The target was a phasin domain-containing protein from Candidatus Magasanikbacteria, possibly a single domain of it. The site was largely helical, with adjoining loops, and the binder was a nanobody (VHH), numbered sequentially rather than by an antibody scheme.

Target sequence: MPNNLSYLYKNILPSLGLRDLPTDKQEQMLLKIGDIIFKRVLIRAIDSMSEAAKIEYEKLLKTKDADAGAALDFFRAKLPNFDQLVADEVAGFKKEAAEIMAQVKPATA

Starting nanobody: QVQLQESGGGLVQAGGSLRLSCAASGNILRFNSMGWYRQAPGKEREFVAAIGILGFTSYADSVKGRFTISRDNAKNTVYLQMNSLKPEDTAVYYCASGGSDYWGQGTQVTVSS

Predicted structure:
């Protein structure tokens, strides 16, 4: 799962004009972007699940070794449009980030 | 309430290895990015390594190829494996959660020539 998600947002930094940052800063930003996208996907996936699926998800969270990967696998199994949901959240994040970057860029270039 | 506790620091000869551990209370490690930072005397705290919620890792250029961050969710612990240590790696090492909301007390690493 994490490798597939990384494909969807690996071009975010170039599209925002942030390719010139030092490599370690780019990696730190991608890590934070992945965390943000995961949290958005989590909220939307839970909102889309049946009450029975929510109960199953709560049982998954009680296992000692449950992690983000296990959660994403669960959502993929339960939600027929899960891959599209992820793609929508990545696209939404790119749009929001681009709008923020346009606001902070000097207008007098 | 979240607490982070580092361990595994000590004195080591240059070229040697240490493994730092960061034990967390609660489920913070499962759904937060975690990082290691270090501070040498008279210097600002600097980034060393991080591991994201999805397992994506990032390293400072000065430690790439020598240090490895990992996470064991069953043990609620983050590790920093430090190999090929150099005197300039001497510092207090801190474990922190994403966003730097929670910090450990730090563990001293001293690398002698």
């Amino acid at each position: 799962m994490p490798n597939n998600l990384s494909y969807l947002y690996k071009n975010i930094l170039p599209s925002l004009g942030l390719r010139d940052l030092p490599t370690d800063k780019q990696e730190q930003m991608l890590l934070k972007i992945g965390d943000i996208i995961f949290k958005r996907v989590l909220i939307r996936a839970i909102d889309s699940m049946s009450e029975a699926a929510k109960i199953e998800y709560e049982k998954l969270l009680k296992t000692k070794d449950a992690d983000a990967g296990a959660a994403l696998d669960f959502f993929r199994a339960k939600l027929p449009n899960f891959d599209q949901l992820v793609a929508d959240e990545v696209a939404g994040f790119k749009k929001e980030a681009a709008e923020i970057m346009a606001q902070v860029k000097p207008a007098t270039a | 309430q979240v607490q982070l506790q580092e361990s595994g620091g000590g004195l080591v000869q240059a070229g040697g290895s240490l493994r730092l551990s960061c034990a967390a209370s609660g489920n913070i490690l499962r759904f937060n990015s975690m990082g290691w930072y270090r501070q040498a005397p008279g210097k600002e705290r600097e980034f060393v390594a991080a591991i994201g919620i999805l397992g994506f890792t990032s390293y400072a250029d000065s430690v790439k190829g020598r240090f490895t961050i990992s996470r064991d969710n069953a043990k609620n612990t983050v590790y920093l494996q430090m190999n090929s240590l150099k005197p300039e790696d001497t510092a207090v090492y801190y474990c922190a959660s994403g966003g730097s909301d929670y910090w450990g007390q730090g563990t001293q690493v001293t690398v002698s020539s």

All structures and outcomes below were computed, and none was measured. The starting design, the first reference, met the target mainly through CDR1 and CDR2, reaching hydrophobic target residues such as Leu31 and Phe38 and the acidic Glu27 and Asp35.

## Candidate 1

On this prediction, F31M, G52N and Y59N would weaken binding. In CDR1, Phe31 had rested against target Phe38 and Leu61, while Gly52 and Tyr59 in CDR2 only grazed the target. The candidate could not be placed reliably. Flexible methionine may fill that hydrophobic patch less well than a ring.

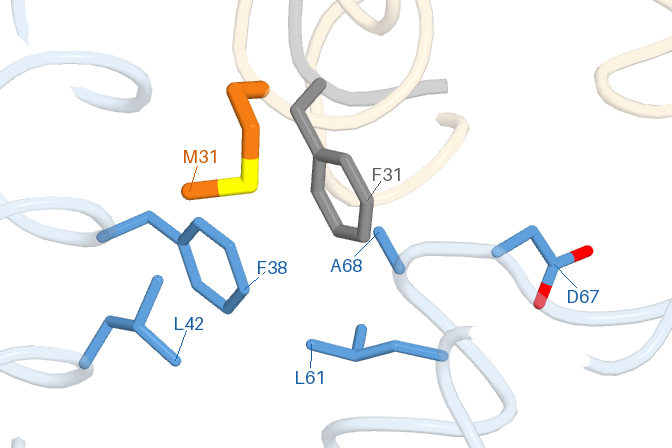
F31M beside target Phe38, Leu42 and Leu61, with the old side chain gray, the new one orange and target residues blue. Dashes in these pictures mark polar contacts in a single prediction; the text goes by what most predictions agree on, which may be fewer bonds.

## Candidate 2

With A50H, L54T and F56V, all in CDR2, the binder was predicted to bind far less avidly. Leu54 had touched target Leu5, and Phe56 target Leu31, which Ala50 also brushed. No dependable complex emerged. Shortening two hydrophobic side chains while enlarging Ala50 may have spoiled the fit.

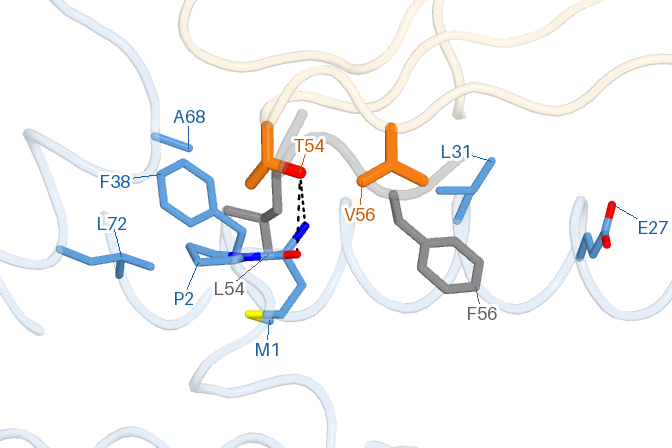
L54T and F56V with target Glu27, Leu31, Phe38 and Leu72.

## Candidate 3

Carrying F31L, S33A and S58L, the modelled complex appeared less stable than the reference, and its arrangement was uncertain. Ser33 in CDR1 and Ser58 in CDR2 had hydrogen-bonded to target Asp35 and Glu27, respectively. Both hydroxyls were removed along with the Phe31 ring, so no single loss could be blamed.

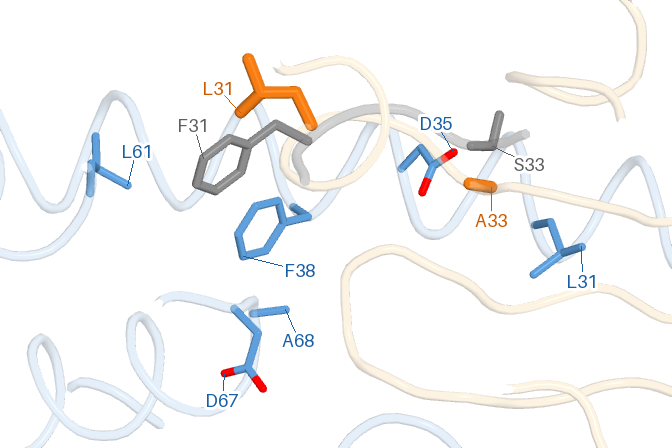
F31L and S33A near target Asp35, Phe38 and Leu61.

## Candidate 4

Applied to the reference, I53F, F56L and S58Y were predicted to disfavor binding strongly. Ile53 in CDR2 had lain against target Asp35 and Phe38, its backbone hydrogen-bonded to Asp35. The new position of the binder was unresolved, but rings at 53 and 58 may have been too bulky.

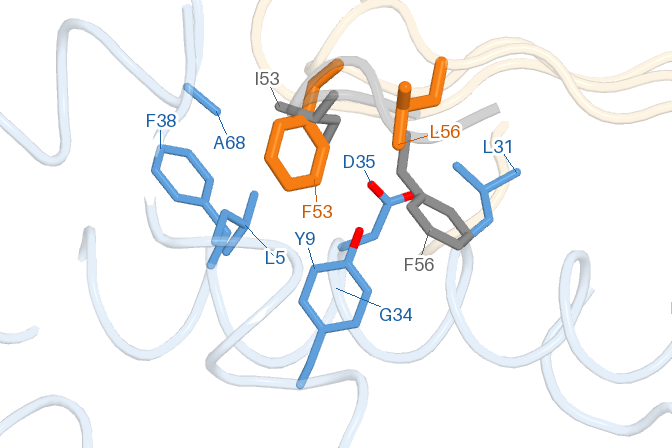
I53F and F56L with target Leu31, Asp35 and Phe38.

## Candidate 5

F31N, S33G and F56Y would, on this prediction, make binding much weaker. They put a polar amide at the hydrophobic Phe31 site, removed the Ser33 hydroxyl that bonded to target Asp35, and added a hydroxyl to the ring beside target Leu31. No trustworthy structure was available to separate these effects.

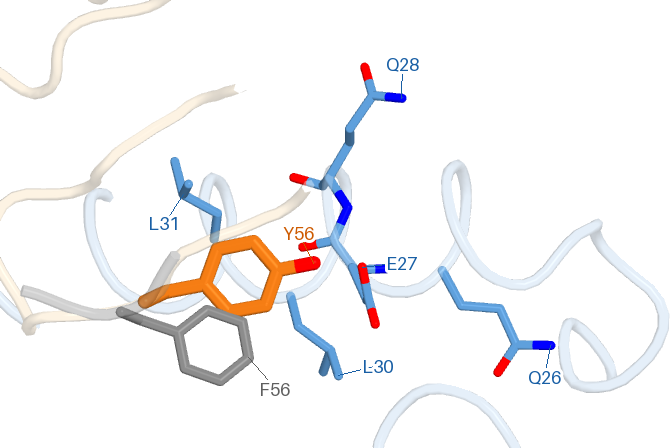
F56Y, laid onto the earlier design's pose, near target Glu27 and Leu31.

## Candidate 6

With S33V and S58G, the binder was expected to hold the target far less tightly, and it found no well-defined position. Neither new residue could replace the serine side-chain hydrogen bonds to target Asp35 and Glu27, a plausible cause of the decline.

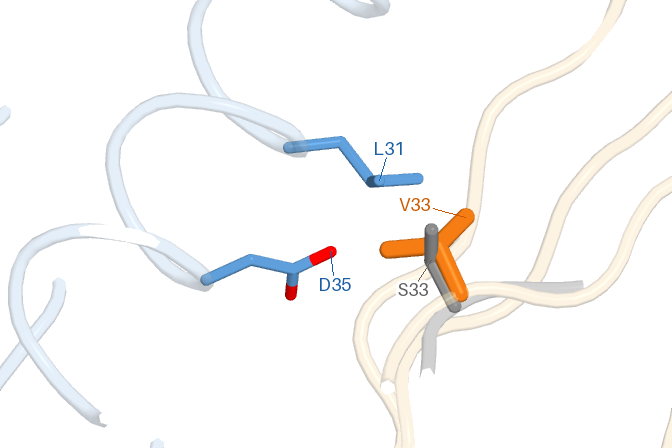
S33V, laid onto the earlier design's pose, beside target Leu31 and Asp35.

## Candidate 7

Carrying F31H and S33H, the complex was computed to be less stable than the reference. Its geometry was unreliable. Histidine is more polar than the phenylalanine that met target Phe38 and Leu61, and much larger than the serine beside target Asp35, so either could have fitted poorly.

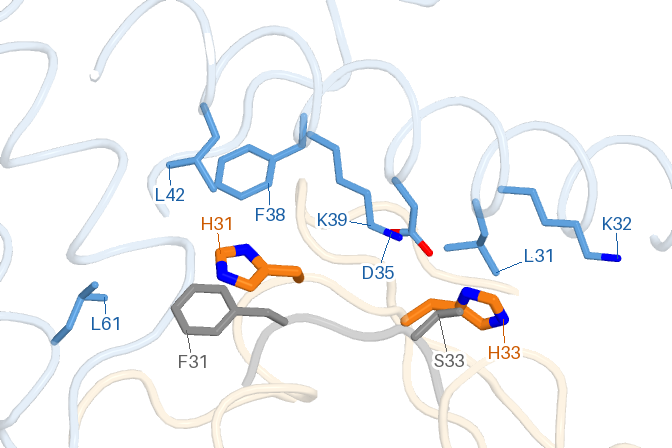
F31H and S33H with target Asp35, Phe38 and Leu61.

## Candidate 8

F31V, L54Q and S58E strongly disfavored binding in the model, leaving no credible placement. Valine shortened the side chain facing target Phe38, and glutamine brought polarity next to target Leu5. Glutamate replaced a hydrogen-bond donor to target Glu27 with a like charge, which may have repelled it.

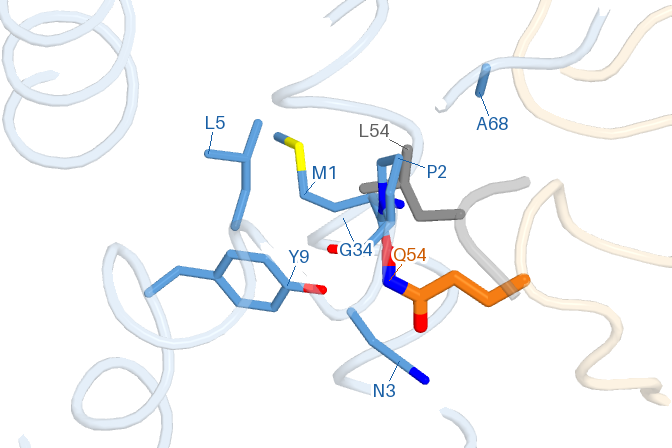
L54Q near target Leu5, Tyr9 and Gly34.

## Candidate 9

On this prediction, I51W and L54Y would strengthen binding. Where Leu54 had reached only target Leu5, Tyr54 also met Tyr9, Gly34, Phe38 and Leu72, and hydrogen-bonded to the Gly34 backbone. Ile51 had skimmed target Leu31, and Trp51 made no consistent contact, so the larger ring at 54 was the likelier contributor. Both substitutions entered the reference.

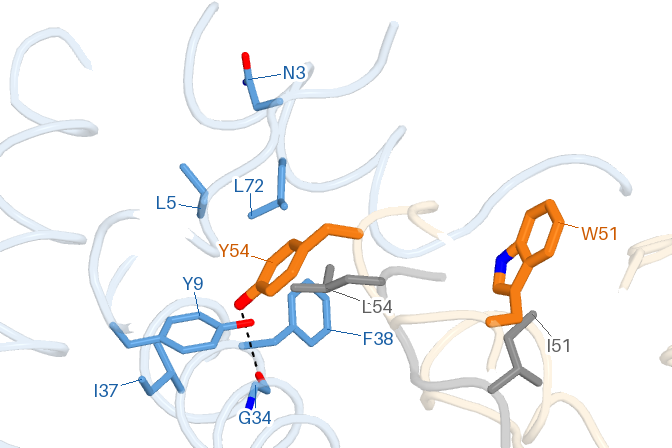
L54Y and I51W with target Leu5, Tyr9, Gly34, Phe38 and Leu72.

## Candidate 10

With S33K, G99S and D101T, predicted binding was far less avid, and the complex was poorly defined. Ser33 had bonded to target Asp35 through both side chain and backbone, and lysine may have been too long there despite its complementary charge. In CDR3, Gly99 had made only glancing contacts, while Asp101 had formed a salt bridge with target Lys32 that threonine could not.

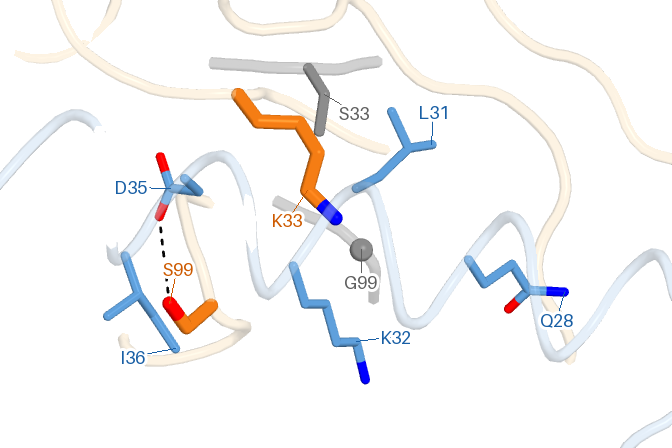
S33K and G99S near target Leu31, Lys32 and Asp35.

## Candidate 11

Carrying I53V, Y54F and G99N, the modelled complex appeared about as stable as the reference, which was retained. Phe54 kept the tyrosine's packing partners without the hydrogen bond to target Gly34, suggesting that the ring mattered more than the hydroxyl. Val53 held target Asp35 and Phe38 but lost Ala68, and Asn99 only brushed Asp35.

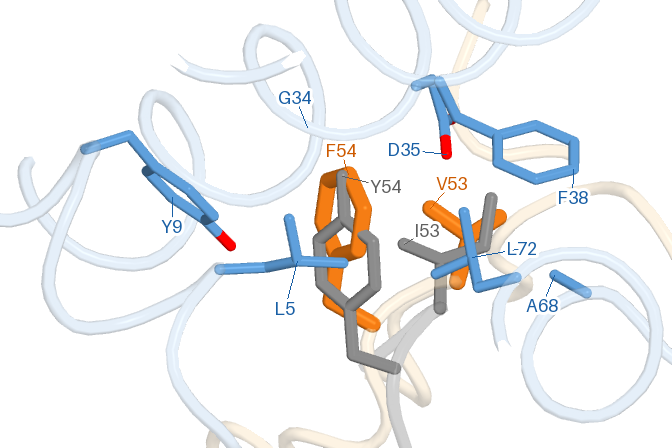
Y54F and I53V with target Tyr9, Gly34, Asp35 and Phe38.

## Candidate 12

Applied to the reference, F56R, S58L and G98L were predicted to favor binding strongly. Phe56, by then only lightly touching the target, gave way to an arginine that formed a salt bridge with target Glu27. Leu58 traded the serine's hydrogen bond for packing against target Glu27, Gln28 and Leu31. In CDR3, Leu98 lay against target Leu31 and Lys32, where glycine had offered almost nothing.

S58L had also been part of the weaker candidate 3, so its value may depend on its neighbors, with Arg56 here taking over at Glu27. No substitution was isolated, and all three were carried forward.

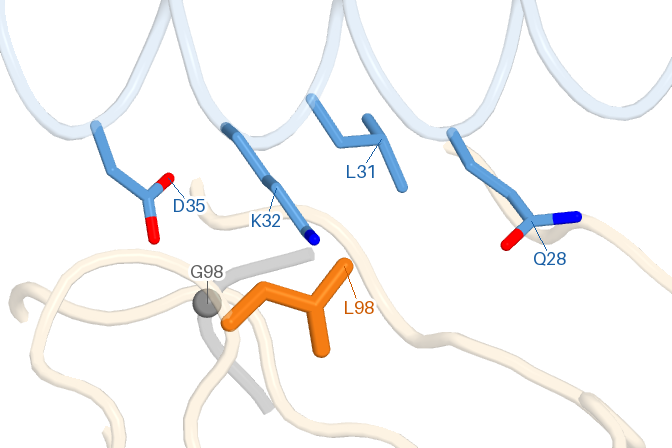
G98L beside target Gln28, Leu31, Lys32 and Asp35.

## Candidate 13

Y54L and L98I would, on this prediction, weaken binding. Tyr54 now spanned target Asn3, Asn4, Ala68 and Leu72, of which leucine kept only Ala68 and Leu72. Ile98 retained the partners of Leu98, although the neighboring Gly99 lost a backbone hydrogen bond to target Asp35. The shorter reach at 54 was a likely cause.

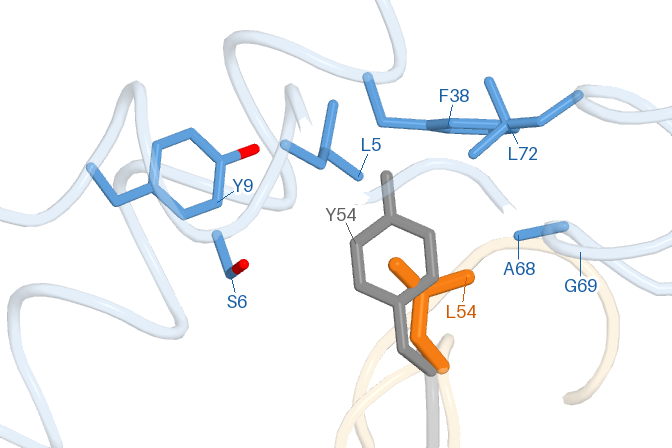
Y54L near target Leu5, Phe38, Ala68 and Leu72.

## Candidate 14

With N32D, W51I and S100G, the binder was predicted to bind more avidly. In CDR1, Asp32 turned a hydrogen bond with target Lys39 into a salt bridge, which may have outweighed its proximity to the like-charged target Asp35. Gly100 in CDR3 gave up the serine's bond to Lys39, and position 51, isoleucine again, still lacked a lasting contact. Elsewhere, Phe31 gained target Leu42, and framework Ala74 formed a backbone hydrogen bond with target Lys64. This candidate became the reference.

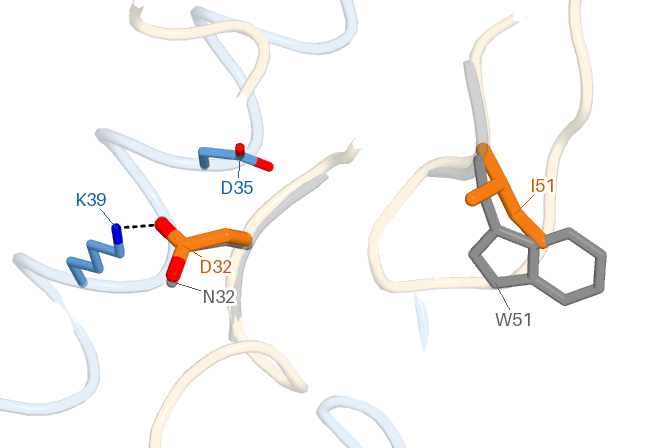
N32D and W51I with target Asp35 and Lys39.

## Candidate 15

Carrying F31I, I53H and Y54V, the predicted complex appeared far less stable than the reference and had no reliable geometry. Phe31, Ile53 and Tyr54 had together covered target Phe38, Leu42, Leu61, Ala68 and Leu72. Removing both flanking rings and making position 53 polar probably disrupted this hydrophobic surface.

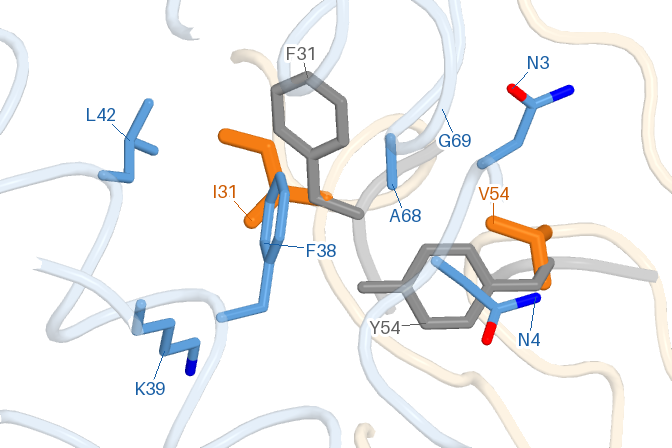
F31I and Y54V near target Asn4, Phe38, Leu42 and Ala68.

## Candidate 16

R30K, F31A and Y54F disfavored binding in the model. In CDR1, Lys30 lost the arginine's hydrogen bonds to the backbone of target Thr63 and Ala66. Ala31 left the hydrophobic patch and touched only target Lys39, and the bond from Ala74 to target Lys64 disappeared. Phe54 kept and extended the tyrosine's contacts, pointing to the CDR1 substitutions as the likelier cause.

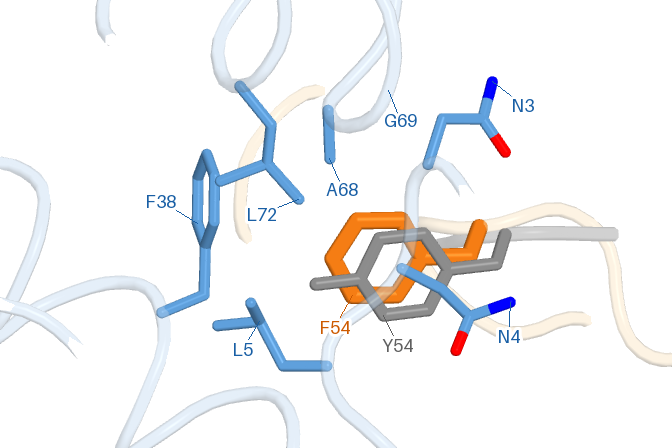
Y54F with target Asn3, Asn4, Ala68, Gly69 and Leu72.

## Candidate 17

On this prediction, S33H, I53F and L58Y would make binding much weaker. Ser33 and Ile53 had sat against target Asp35, and Leu58 against target Glu27, Gln28 and Leu31. The binder could not be positioned with confidence, and the rings may have crowded these close contacts.

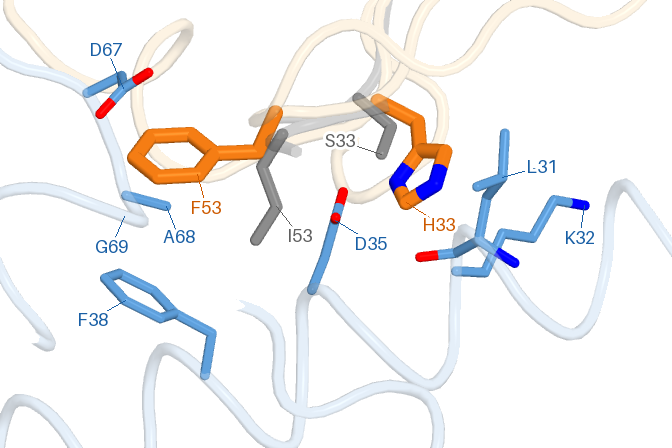
I53F and S33H, laid onto the earlier design's pose, near target Leu31, Asp35 and Phe38.

## Candidate 18

With Y54P and L58Y, the binder was expected to bind far less avidly, and no convincing complex formed. Proline removed the ring that met target Asn4, Ala68 and Leu72, and may have distorted CDR2. Tyrosine at 58, facing target Glu27 and Leu31, again accompanied a large decline, though it was never tested alone.

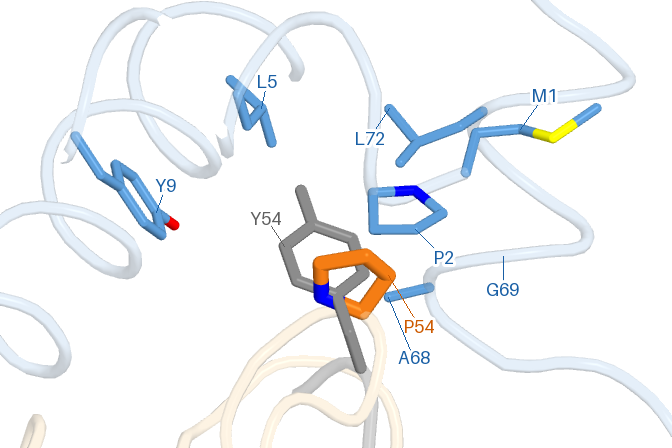
Y54P near target Leu5, Tyr9, Ala68 and Leu72.

## Final design and target preferences

Candidate 14 was the best overall, with a confidently modelled interface and far stronger predicted binding than the start. It carried N32D, L54Y, F56R, S58L, G98L and S100G, position 51 having reverted.

Final sequence: QVQLQESGGGLVQAGGSLRLSCAASGNILRFDSMGWYRQAPGKEREFVAAIGIYGRTLYADSVKGRFTISRDNAKNTVYLQMNSLKPEDTAVYYCASLGGDYWGQGTQVTVSS

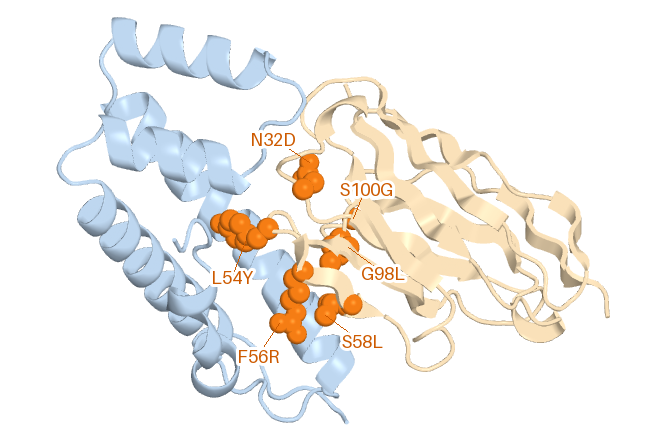
The whole final complex, with the target pale blue, the binder pale orange and side chains that differ from the start as orange spheres.

Because substitutions were always combined, preferences at single positions remained inferences. The predictions favored a hydrophobic center: phenylalanine at binder position 31 against target Phe38, Leu42 and Leu61, isoleucine or valine at 53, and tyrosine or phenylalanine at 54 toward target Ala68 and Leu72. Leucines at 58 and 98 covered target Leu31.

Around that center they favored matched polar groups: Ser33 to target Asp35, Arg56 to target Glu27, Asp32 to target Lys39, and Arg30 to the backbone of target Thr63 and Ala66. Every candidate that replaced Phe31 or Ser33 fared worse. The predictions also argued against rings at 53 or 58, glutamate at 58, and non-aromatic residues at 54.